Interviewer: The target is an iron-binding zinc finger CDGSH type domain-containing protein, with this sequence: MNDNQKPMVVFDSYGPFMVVGAPKCYNSIGKEIELGPVTALCRCGKSENKPYCDGTHSKVGFSGMKEPDRREDKVIEFKGKEITIFDNRGVCSADGACVRESPEVFQKDLKPAWIFPDNGSVRKTIETIEKCPSGALSYKIGIQRIQNLEREPAIKIAKNGPLEFVGGIKLIDDQGSKPESMEHYTLCRCGSSKNKPFCDNSHKKSEFTDDKN

The starting design is a 71-residue minibinder: MSLSDEEWDELREAIREIAEIVEEIGGDTEFIDVEKGIIGGIPPNPDNVTESELRHVKLFAKALKENREEQ

Co-folded model of the target and the binder:
Amino acid sequence: MNDNQKPMVVFDSYGPFMVVGAPKCYNSIGKEIELGPVTALCRCGKSENKPYCDGTHSKVGFSGMKEPDRREDKVIEFKGKEITIFDNRGVCSADGACVRESPEVFQKDLKPAWIFPDNGSVRKTIETIEKCPSGALSYKIGIQRIQNLEREPAIKIAKNGPLEFVGGIKLIDDQGSKPESMEHYTLCRCGSSKNKPFCDNSHKKSEFTDDKN
Amino acid sequence: MSLSDEEWDELREAIREIAEIVEEIGGDTEFIDVEKGIIGGIPPNPDNVTESELRHVKLFAKALKENREEQ
Repeated sequence: MNDNQKPMVVFDSYGPFMVVGAPKCYNSIGKEIELGPVTALCRCGKSENKPYCDGTHSKVGFSGMKEPDRREDKVIEFKGKEITIFDNRGVCSADGACVRESPEVFQKDLKPAWIFPDNGSVRKTIETIEKCPSGALSYKIGIQRIQNLEREPAIKIAKNGPLEFVGGIKLIDDQGSKPESMEHYTLCRCGSSKNKPFCDNSHKKSEFTDDKN
Repeated sequence: MSLSDEEWDELREAIREIAEIVEEIGGDTEFIDVEKGIIGGIPPNPDNVTESELRHVKLFAKALKENREEQ
């Protein structure tokens, strides 16, 4: 037909992620795998056929509801001379890639502020922010807020971690969930996020594993 | 907790709508069942469908129809 089969992910509070439109998909070792026109991906963490749903979510009583003690889903601004950085801790899935690549700007464990925009070059800082899979980090130069990238639709399945969506795959659920970035976001597949459907890094505490699929 | 006859009719209509759209987009309608999880293992047991599973199937059918119409 044409490109009218736009990729989307559809789900309710209790079922799997239904992926439509067969976007490119890369498994937990980086190998491209082929999705059908409609594919169900596990979000409960317990499928015996990961990354695919096998019905286990129903048997374990999976619930996709948000928990009241979750991290605040709120954007905090860190203003610098040439660049302003925005951060939403409620949807952060990364365990510290920004801290590793730009430690002078992203200084883990410092309080009350942990982001220092003036401590690094603008170019390097932007490259680091653009590696954020969840959309938790974005930036502004001058009056232009920059939050999205232009990429082809794809799903990258993180080793022992979330589903990383890129390229503006439409998200529709029964709760009206909105990712921080409509272009890229990360969805919980370990079953343990307190801010479902979004990854909140809980997969590390729960010791979720999926490193071959 | 079983579905009413009316709810079963709603389920069957939603599944039929899903199958029609999946066929249009080139998918294999044989996998609109529990075996491959095209509906995500929902319902994983067609003889024991919950109200939550019915809602999911109806949401999915609605989303597919709207996506088709936007084309």

Where do they meet?

Designer: The binder's second helix lies across target strands carrying Met8, Val10, Met18, Val20 and Val38, a greasy patch bordered by polar residues. Its first helix and a loop touch the edges. All structures and binding changes here are computational predictions, not observations.

Interviewer: What happens with I38L and E70P?

Designer: Binder Ile38, in a loop, has no steady contact, while Glu70 on the second helix forms a salt bridge with target Lys170. Predicted affinity falls, and no reliable pose emerges. Proline removes the charge and disrupts helical hydrogen bonding, a plausible cause, though I38L could contribute.

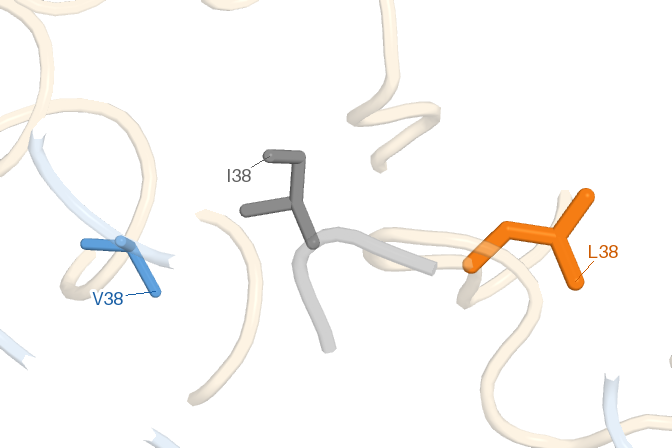
I38L overlaid on the earlier pose near target Val38, with the old side chain gray, the new orange and the target blue. Each close-up shows one of several predicted models, with close polar atoms joined by dashes; a bond that most other predictions lack is treated as absent in the text.

Interviewer: How about H56V, F60S, E70D and Q71L?

Designer: Binder His56 hydrogen-bonds to target Asp12 and touches Phe11, while Phe60 covers Val10, Met18, Val20 and Val38. Binder Glu70 pairs with target Lys170, and the terminal Gln71 hydrogen-bonds to Asn4's backbone. The set is computed to be unfavorable, with an uncertain pose. Losing both rings probably leaves the patch poorly covered.

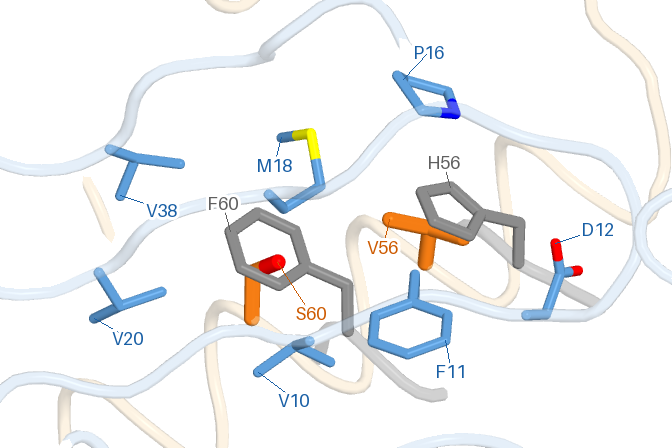
H56V and F60S near target Val10, Asp12, Met18 and Val20.

Interviewer: And I42V with Q71R?

Designer: The binder's loop residue Ile42 rests on target Pro16, and Gln71 meets target Asn4. Predicted affinity is essentially unchanged, so the start remains the running best. The shorter valine loses its contact, while arginine touches target Asn2 and Asn4 without the hydrogen bond. These peripheral differences may be minor or may cancel.

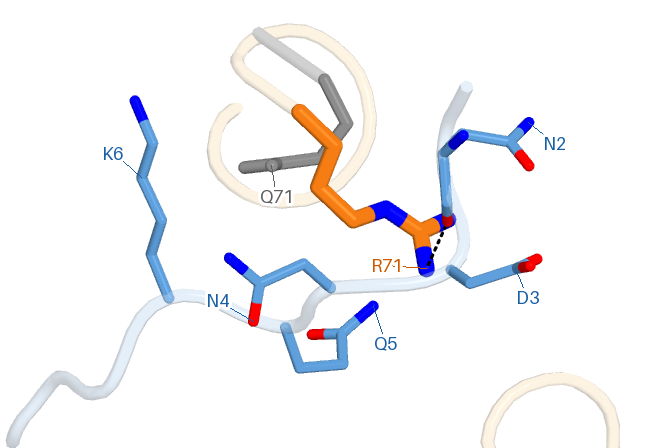
Q71R beside target Asn2 and Asn4.

Interviewer: What of I25K, F60L and E70R?

Designer: Ile25, on the binder's first helix, touches target Gln5 and Pro37; Phe60 covers the patch and Glu70 pairs with target Lys170. This design is inferior by the score and cannot be placed confidently. Less hydrophobic bulk and a positive charge facing lysine are both possible reasons.

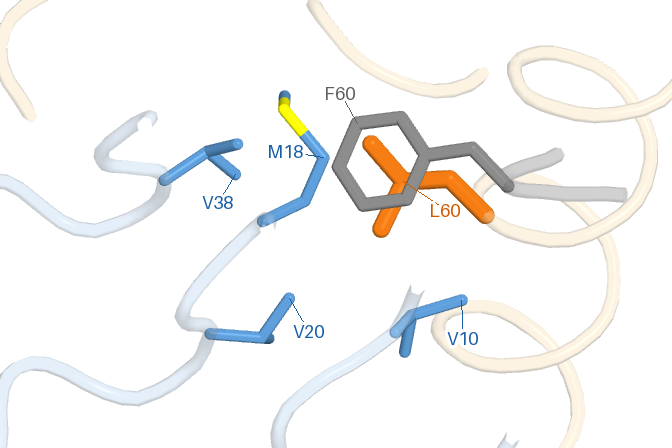
F60L by target Val10, Met18, Val20 and Val38.

Interviewer: What do E53D and L59F do?

Designer: Both are on the second helix, where Glu53 hydrogen-bonds to target Ser58 and Leu59 contacts target Val10, Asp12, Asp173 and Asp174. Predicted affinity rises, making this the running best. Aspartate only grazes Ser58, but phenylalanine keeps leucine's partners and adds target Phe11. Its broader surface may outweigh the lost hydrogen bond.

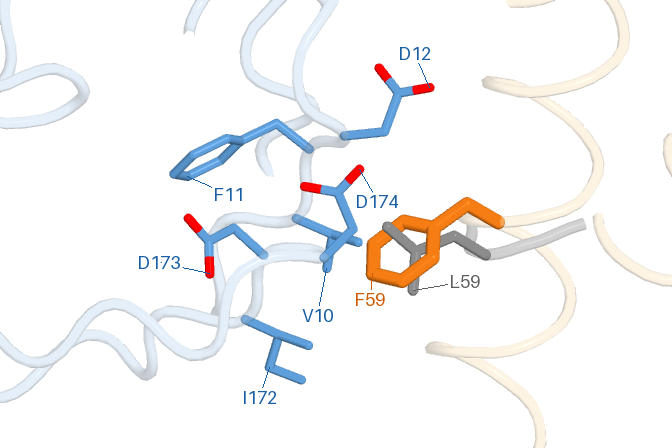
L59F among target Val10, Phe11, Asp12, Asp173 and Asp174.

Interviewer: Where do F31Q, R55I, H56K and F60E lead?

Designer: Binder Phe31 has no lasting contact, and Arg55 just brushes target Asp12. Binder His56 now touches target Asp12, Gly15, Pro16 and Met18, and Phe60 still covers the patch. The combination is computed to be strongly unfavorable, with no dependable pose. Burying glutamate against hydrophobic side chains would be costly, making F60E a likely contributor.

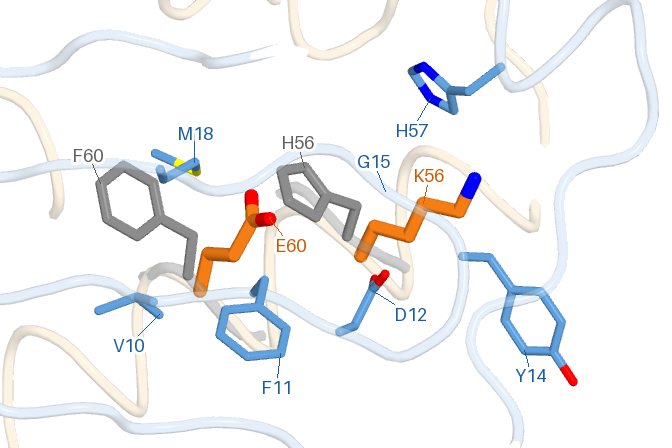
H56K and F60E near target Val10, Asp12 and Met18.

Interviewer: How do I25M, G41P, H56F and Q71N fare?

Designer: In the running best, binder Ile25 touches only target Gln5, and His56 hydrogen-bonds to target Asp12. Neither Gly41, in the loop, nor Gln71 has a stable partner. Predicted affinity rises sharply, and all four changes carry forward.

Met25 reaches target Gln5, Val20 and Pro37, and Pro41 settles against target Ala40, Cys53 and Asp54. Phe56 gives up the hydrogen bond to lie on target Phe11, Asp12 and Met18, while Asn71 bonds to target Asn4's backbone. Wider nonpolar coverage and a stiffer loop may both help, but no single change can take the credit.

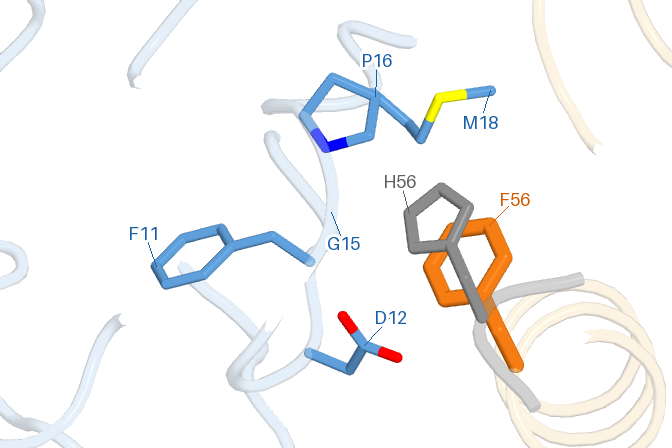
H56F against target Phe11, Asp12 and Met18.

Interviewer: What about S2N, I38T and S52R?

Designer: None of these binder residues, two in loops and Ser52 on the second helix, consistently touches the target. The design is superior by the score and becomes the running best. Of the three, only Arg52 makes contact, lying against target Tyr14, and binder Ile42 also gains target Met18. Arginine's long, flat-ended side chain suits an aromatic ring, which may explain the gain.

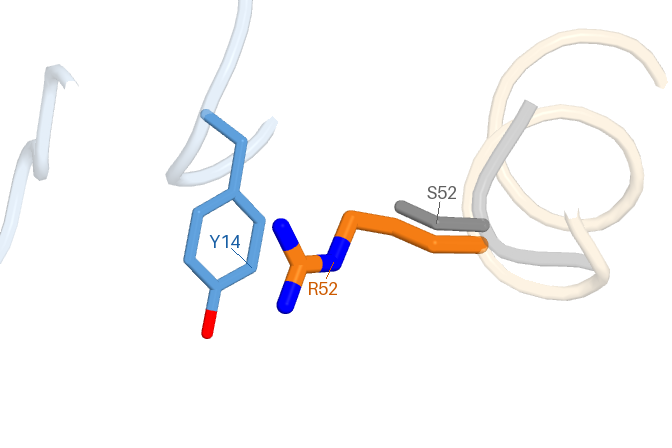
S52R beside target Tyr14.

Interviewer: Take E24V with F60Y.

Designer: Binder Glu24, on the first helix, hydrogen-bonds through its backbone to target Asn2, and Phe60 sits on the patch. Predicted affinity falls steeply. Tyrosine keeps the same partners, but Val24 loses contact, as do the binder's Ile21, Val22 and Pro44. The added hydroxyl may be poorly accommodated among greasy residues, or valine may disturb the first helix.

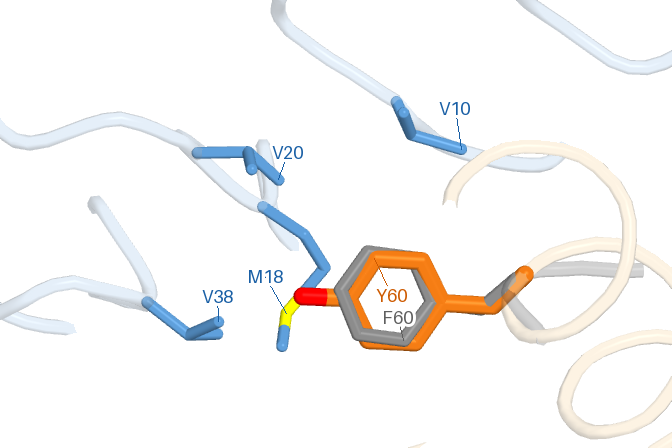
F60Y against target Val10, Met18, Val20 and Val38.

Interviewer: And P41H with R52A?

Designer: Binder Pro41 rests on target Ala40, Cys53 and Asp54, and Arg52 on target Tyr14. The pair is computed to be unfavorable. Histidine retains only Asp54, and alanine no longer reaches Tyr14, so two edges of the interface seem to loosen together.

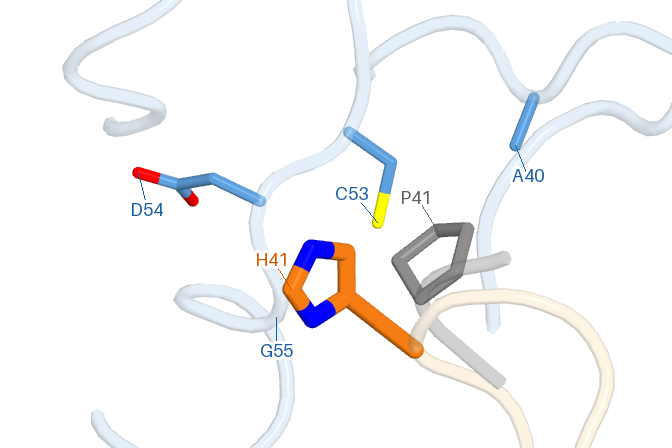
P41H near target Ala40, Cys53 and Asp54.

Interviewer: What comes of G26E, F31L and F56I?

Designer: The binder's loop residue Gly26 skims target Asn2, Phe31 now touches target Val38, and Phe56 lies on target Phe11, Asp12 and Met18. The result is inferior by the score. Glutamate adds little, leucine loses Val38, and isoleucine trades Phe11 and Met18 for target Tyr14 and Gly15. Reduced hydrophobic coverage is a likely cause, despite a new salt bridge from binder Arg55 to target Asp12.

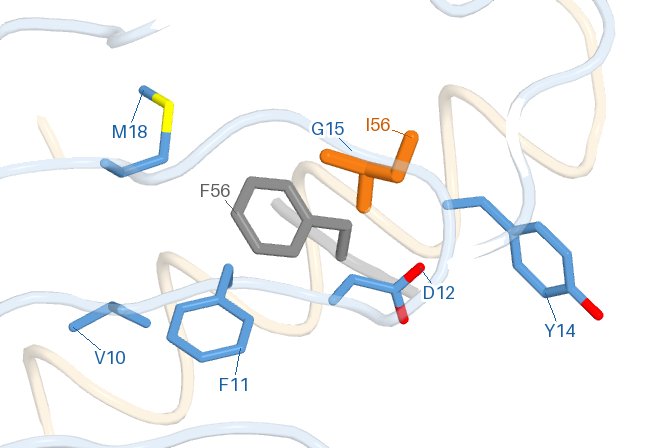
F56I near target Phe11, Asp12, Tyr14 and Met18.

Interviewer: Suppose P41G and F56H restore those two starting residues?

Designer: That removes proline from target Ala40, Cys53 and Asp54, and phenylalanine from target Phe11, Asp12 and Met18. Predicted affinity drops a long way, and the binder shifts. Glycine holds no contact, while histidine hydrogen-bonds to target Pro16's backbone but misses Phe11. This suggests that Pro41, Phe56 or both mattered to the earlier gain.

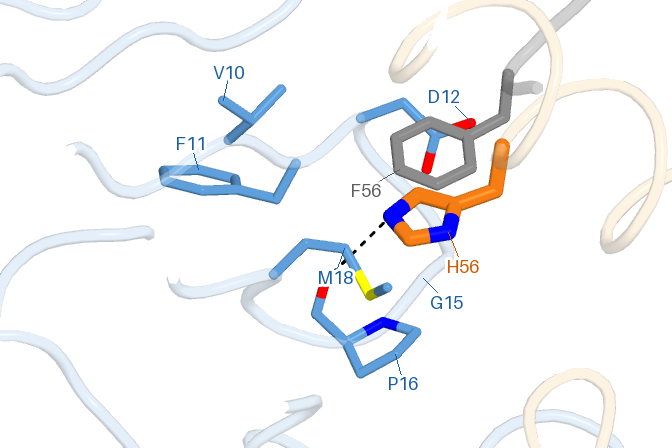
F56H near target Phe11, Asp12, Pro16 and Met18.

Interviewer: How do E24I, A63G and N67Q turn out?

Designer: Binder Glu24 has its backbone bond to target Asn2, and Ala63 touches target Val10. Asn67, on the second helix, hydrogen-bonds to target Gln5, Lys170 and the Lys6 backbone. These changes are computed to be unfavorable. Ile24 loses Asn2, Gly63 loses Val10, and Gln67 keeps only the Lys170 bond and contact with target Met8. Glutamine may be too long for that network, and glycine may weaken the helix.

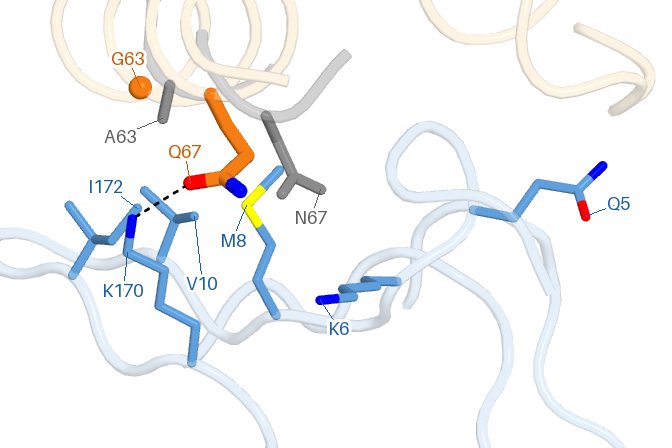
N67Q and A63G near target Gln5, Lys6, Met8, Val10 and Lys170.

Interviewer: What about P41G, F59L and F60L?

Designer: Binder Pro41 meets target Ala40, Cys53 and Asp54; Phe59 spans target Val10, Ile172, Asp173 and Asp174; Phe60 covers the patch. The design is far inferior by the score. Glycine loses its contacts, Leu59 touches just target Val10 and Asp12, and Leu60 misses Val20 and Val38. Leucine is greasy too, so side-chain size probably matters, though the loop change shares suspicion.

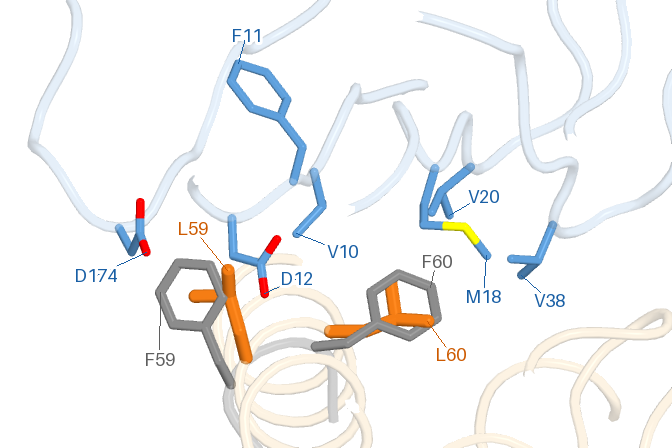
F59L and F60L near target Val10, Met18, Val20 and Val38.

Interviewer: Consider G26T, I42V, F56K and N67D.

Designer: Binder Gly26 grazes target Asn2, and Ile42 touches target Pro16 and Met18. Binder Phe56 lies on target Phe11, Asp12 and Met18, while Asn67 links target Gln5, Lys6 and Lys170. Predicted affinity falls heavily, and the pose moves.

Thr26 gains target Pro37, Lys56 hydrogen-bonds to target His57, and Asp67 forms a salt bridge with Lys170. But positions 42 and 56 both lose Met18, and 67 loses Gln5 and Lys6. The new contacts apparently cannot replace the old fit.

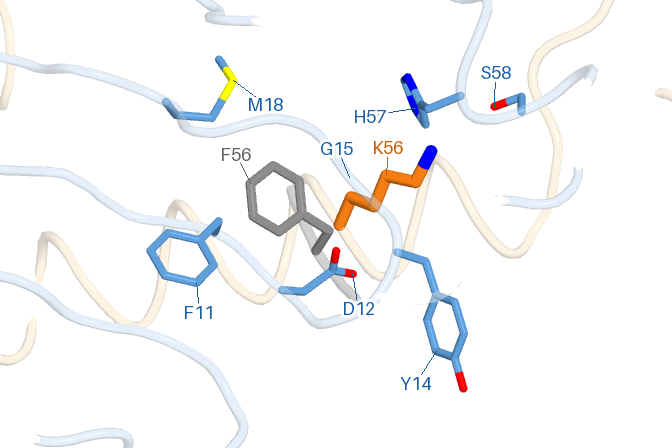
F56K near target Asp12, Tyr14, Met18 and His57.

Interviewer: And R52K, F56I, L64Y and N71I?

Designer: Binder Arg52 rests on target Tyr14, and Phe56 on target Phe11, Asp12 and Met18. Binder Leu64 touches target Met8, Val20 and Gln5, while Asn71 meets target Asn4 and Lys6. The set is computed to be roughly neutral, leaving the running best in place.

Lysine keeps Tyr14, tyrosine keeps leucine's neighbors, and Ile56 again leaves Phe11 and Met18. Ile71 lies along target Asn4, Gln5 and Lys6, and binder Arg55 gains salt bridges to target Asp12 and Asp174. Those gains may offset the losses, so Phe56 is not necessarily indispensable.

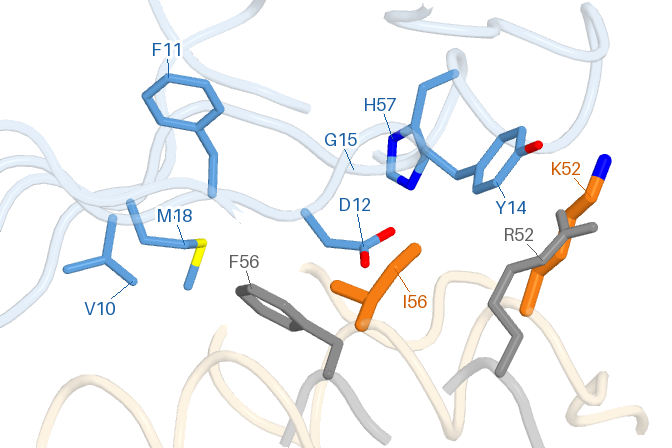
F56I and R52K near target Phe11, Asp12, Tyr14 and Met18.

Interviewer: Which design is best overall?

Designer: The one carrying S2N, I25M, I38T, G41P, S52R, E53D, H56F, L59F and Q71N. Its interface is confidently modelled, and its predicted affinity is far above the start's.

Its sequence is: MNLSDEEWDELREAIREIAEIVEEMGGDTEFIDVEKGTIGPIPPNPDNVTERDLRFVKFFAKALKENREEN

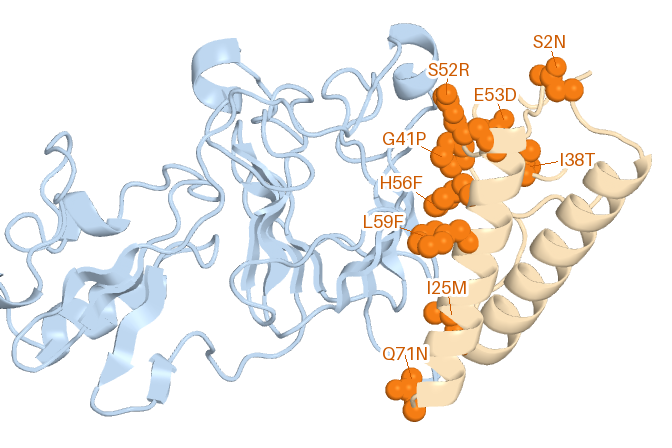
The final complex, with the target pale blue, the binder pale orange and side chains differing from the start as orange spheres.

Interviewer: What does this target want from a binder?

Designer: The predictions favor a broad hydrophobic face on the second helix. Binder Phe60 covers target Val10, Met18, Val20 and Val38, flanked by Phe56 against Phe11 and Met18, and Phe59 against Val10 and Ile172. Binder Ala63 and Leu64 extend that face.

Around it, they favor binder Met25 near target Pro37, a rigid Pro41 near target Cys53, and a long side chain at 52 against target Tyr14. Binder Asn67 and Glu70 supply polar partners for target Lys170, with Asn67 also bonding to Gln5 and Lys6.

Changes always came in groups, so individual preferences are inferences. Still, the predictions argue against smaller or more polar residues at binder position 60, lysine at 56, glycine at 41, proline at 70, and trading broad nonpolar contact for an isolated hydrogen bond.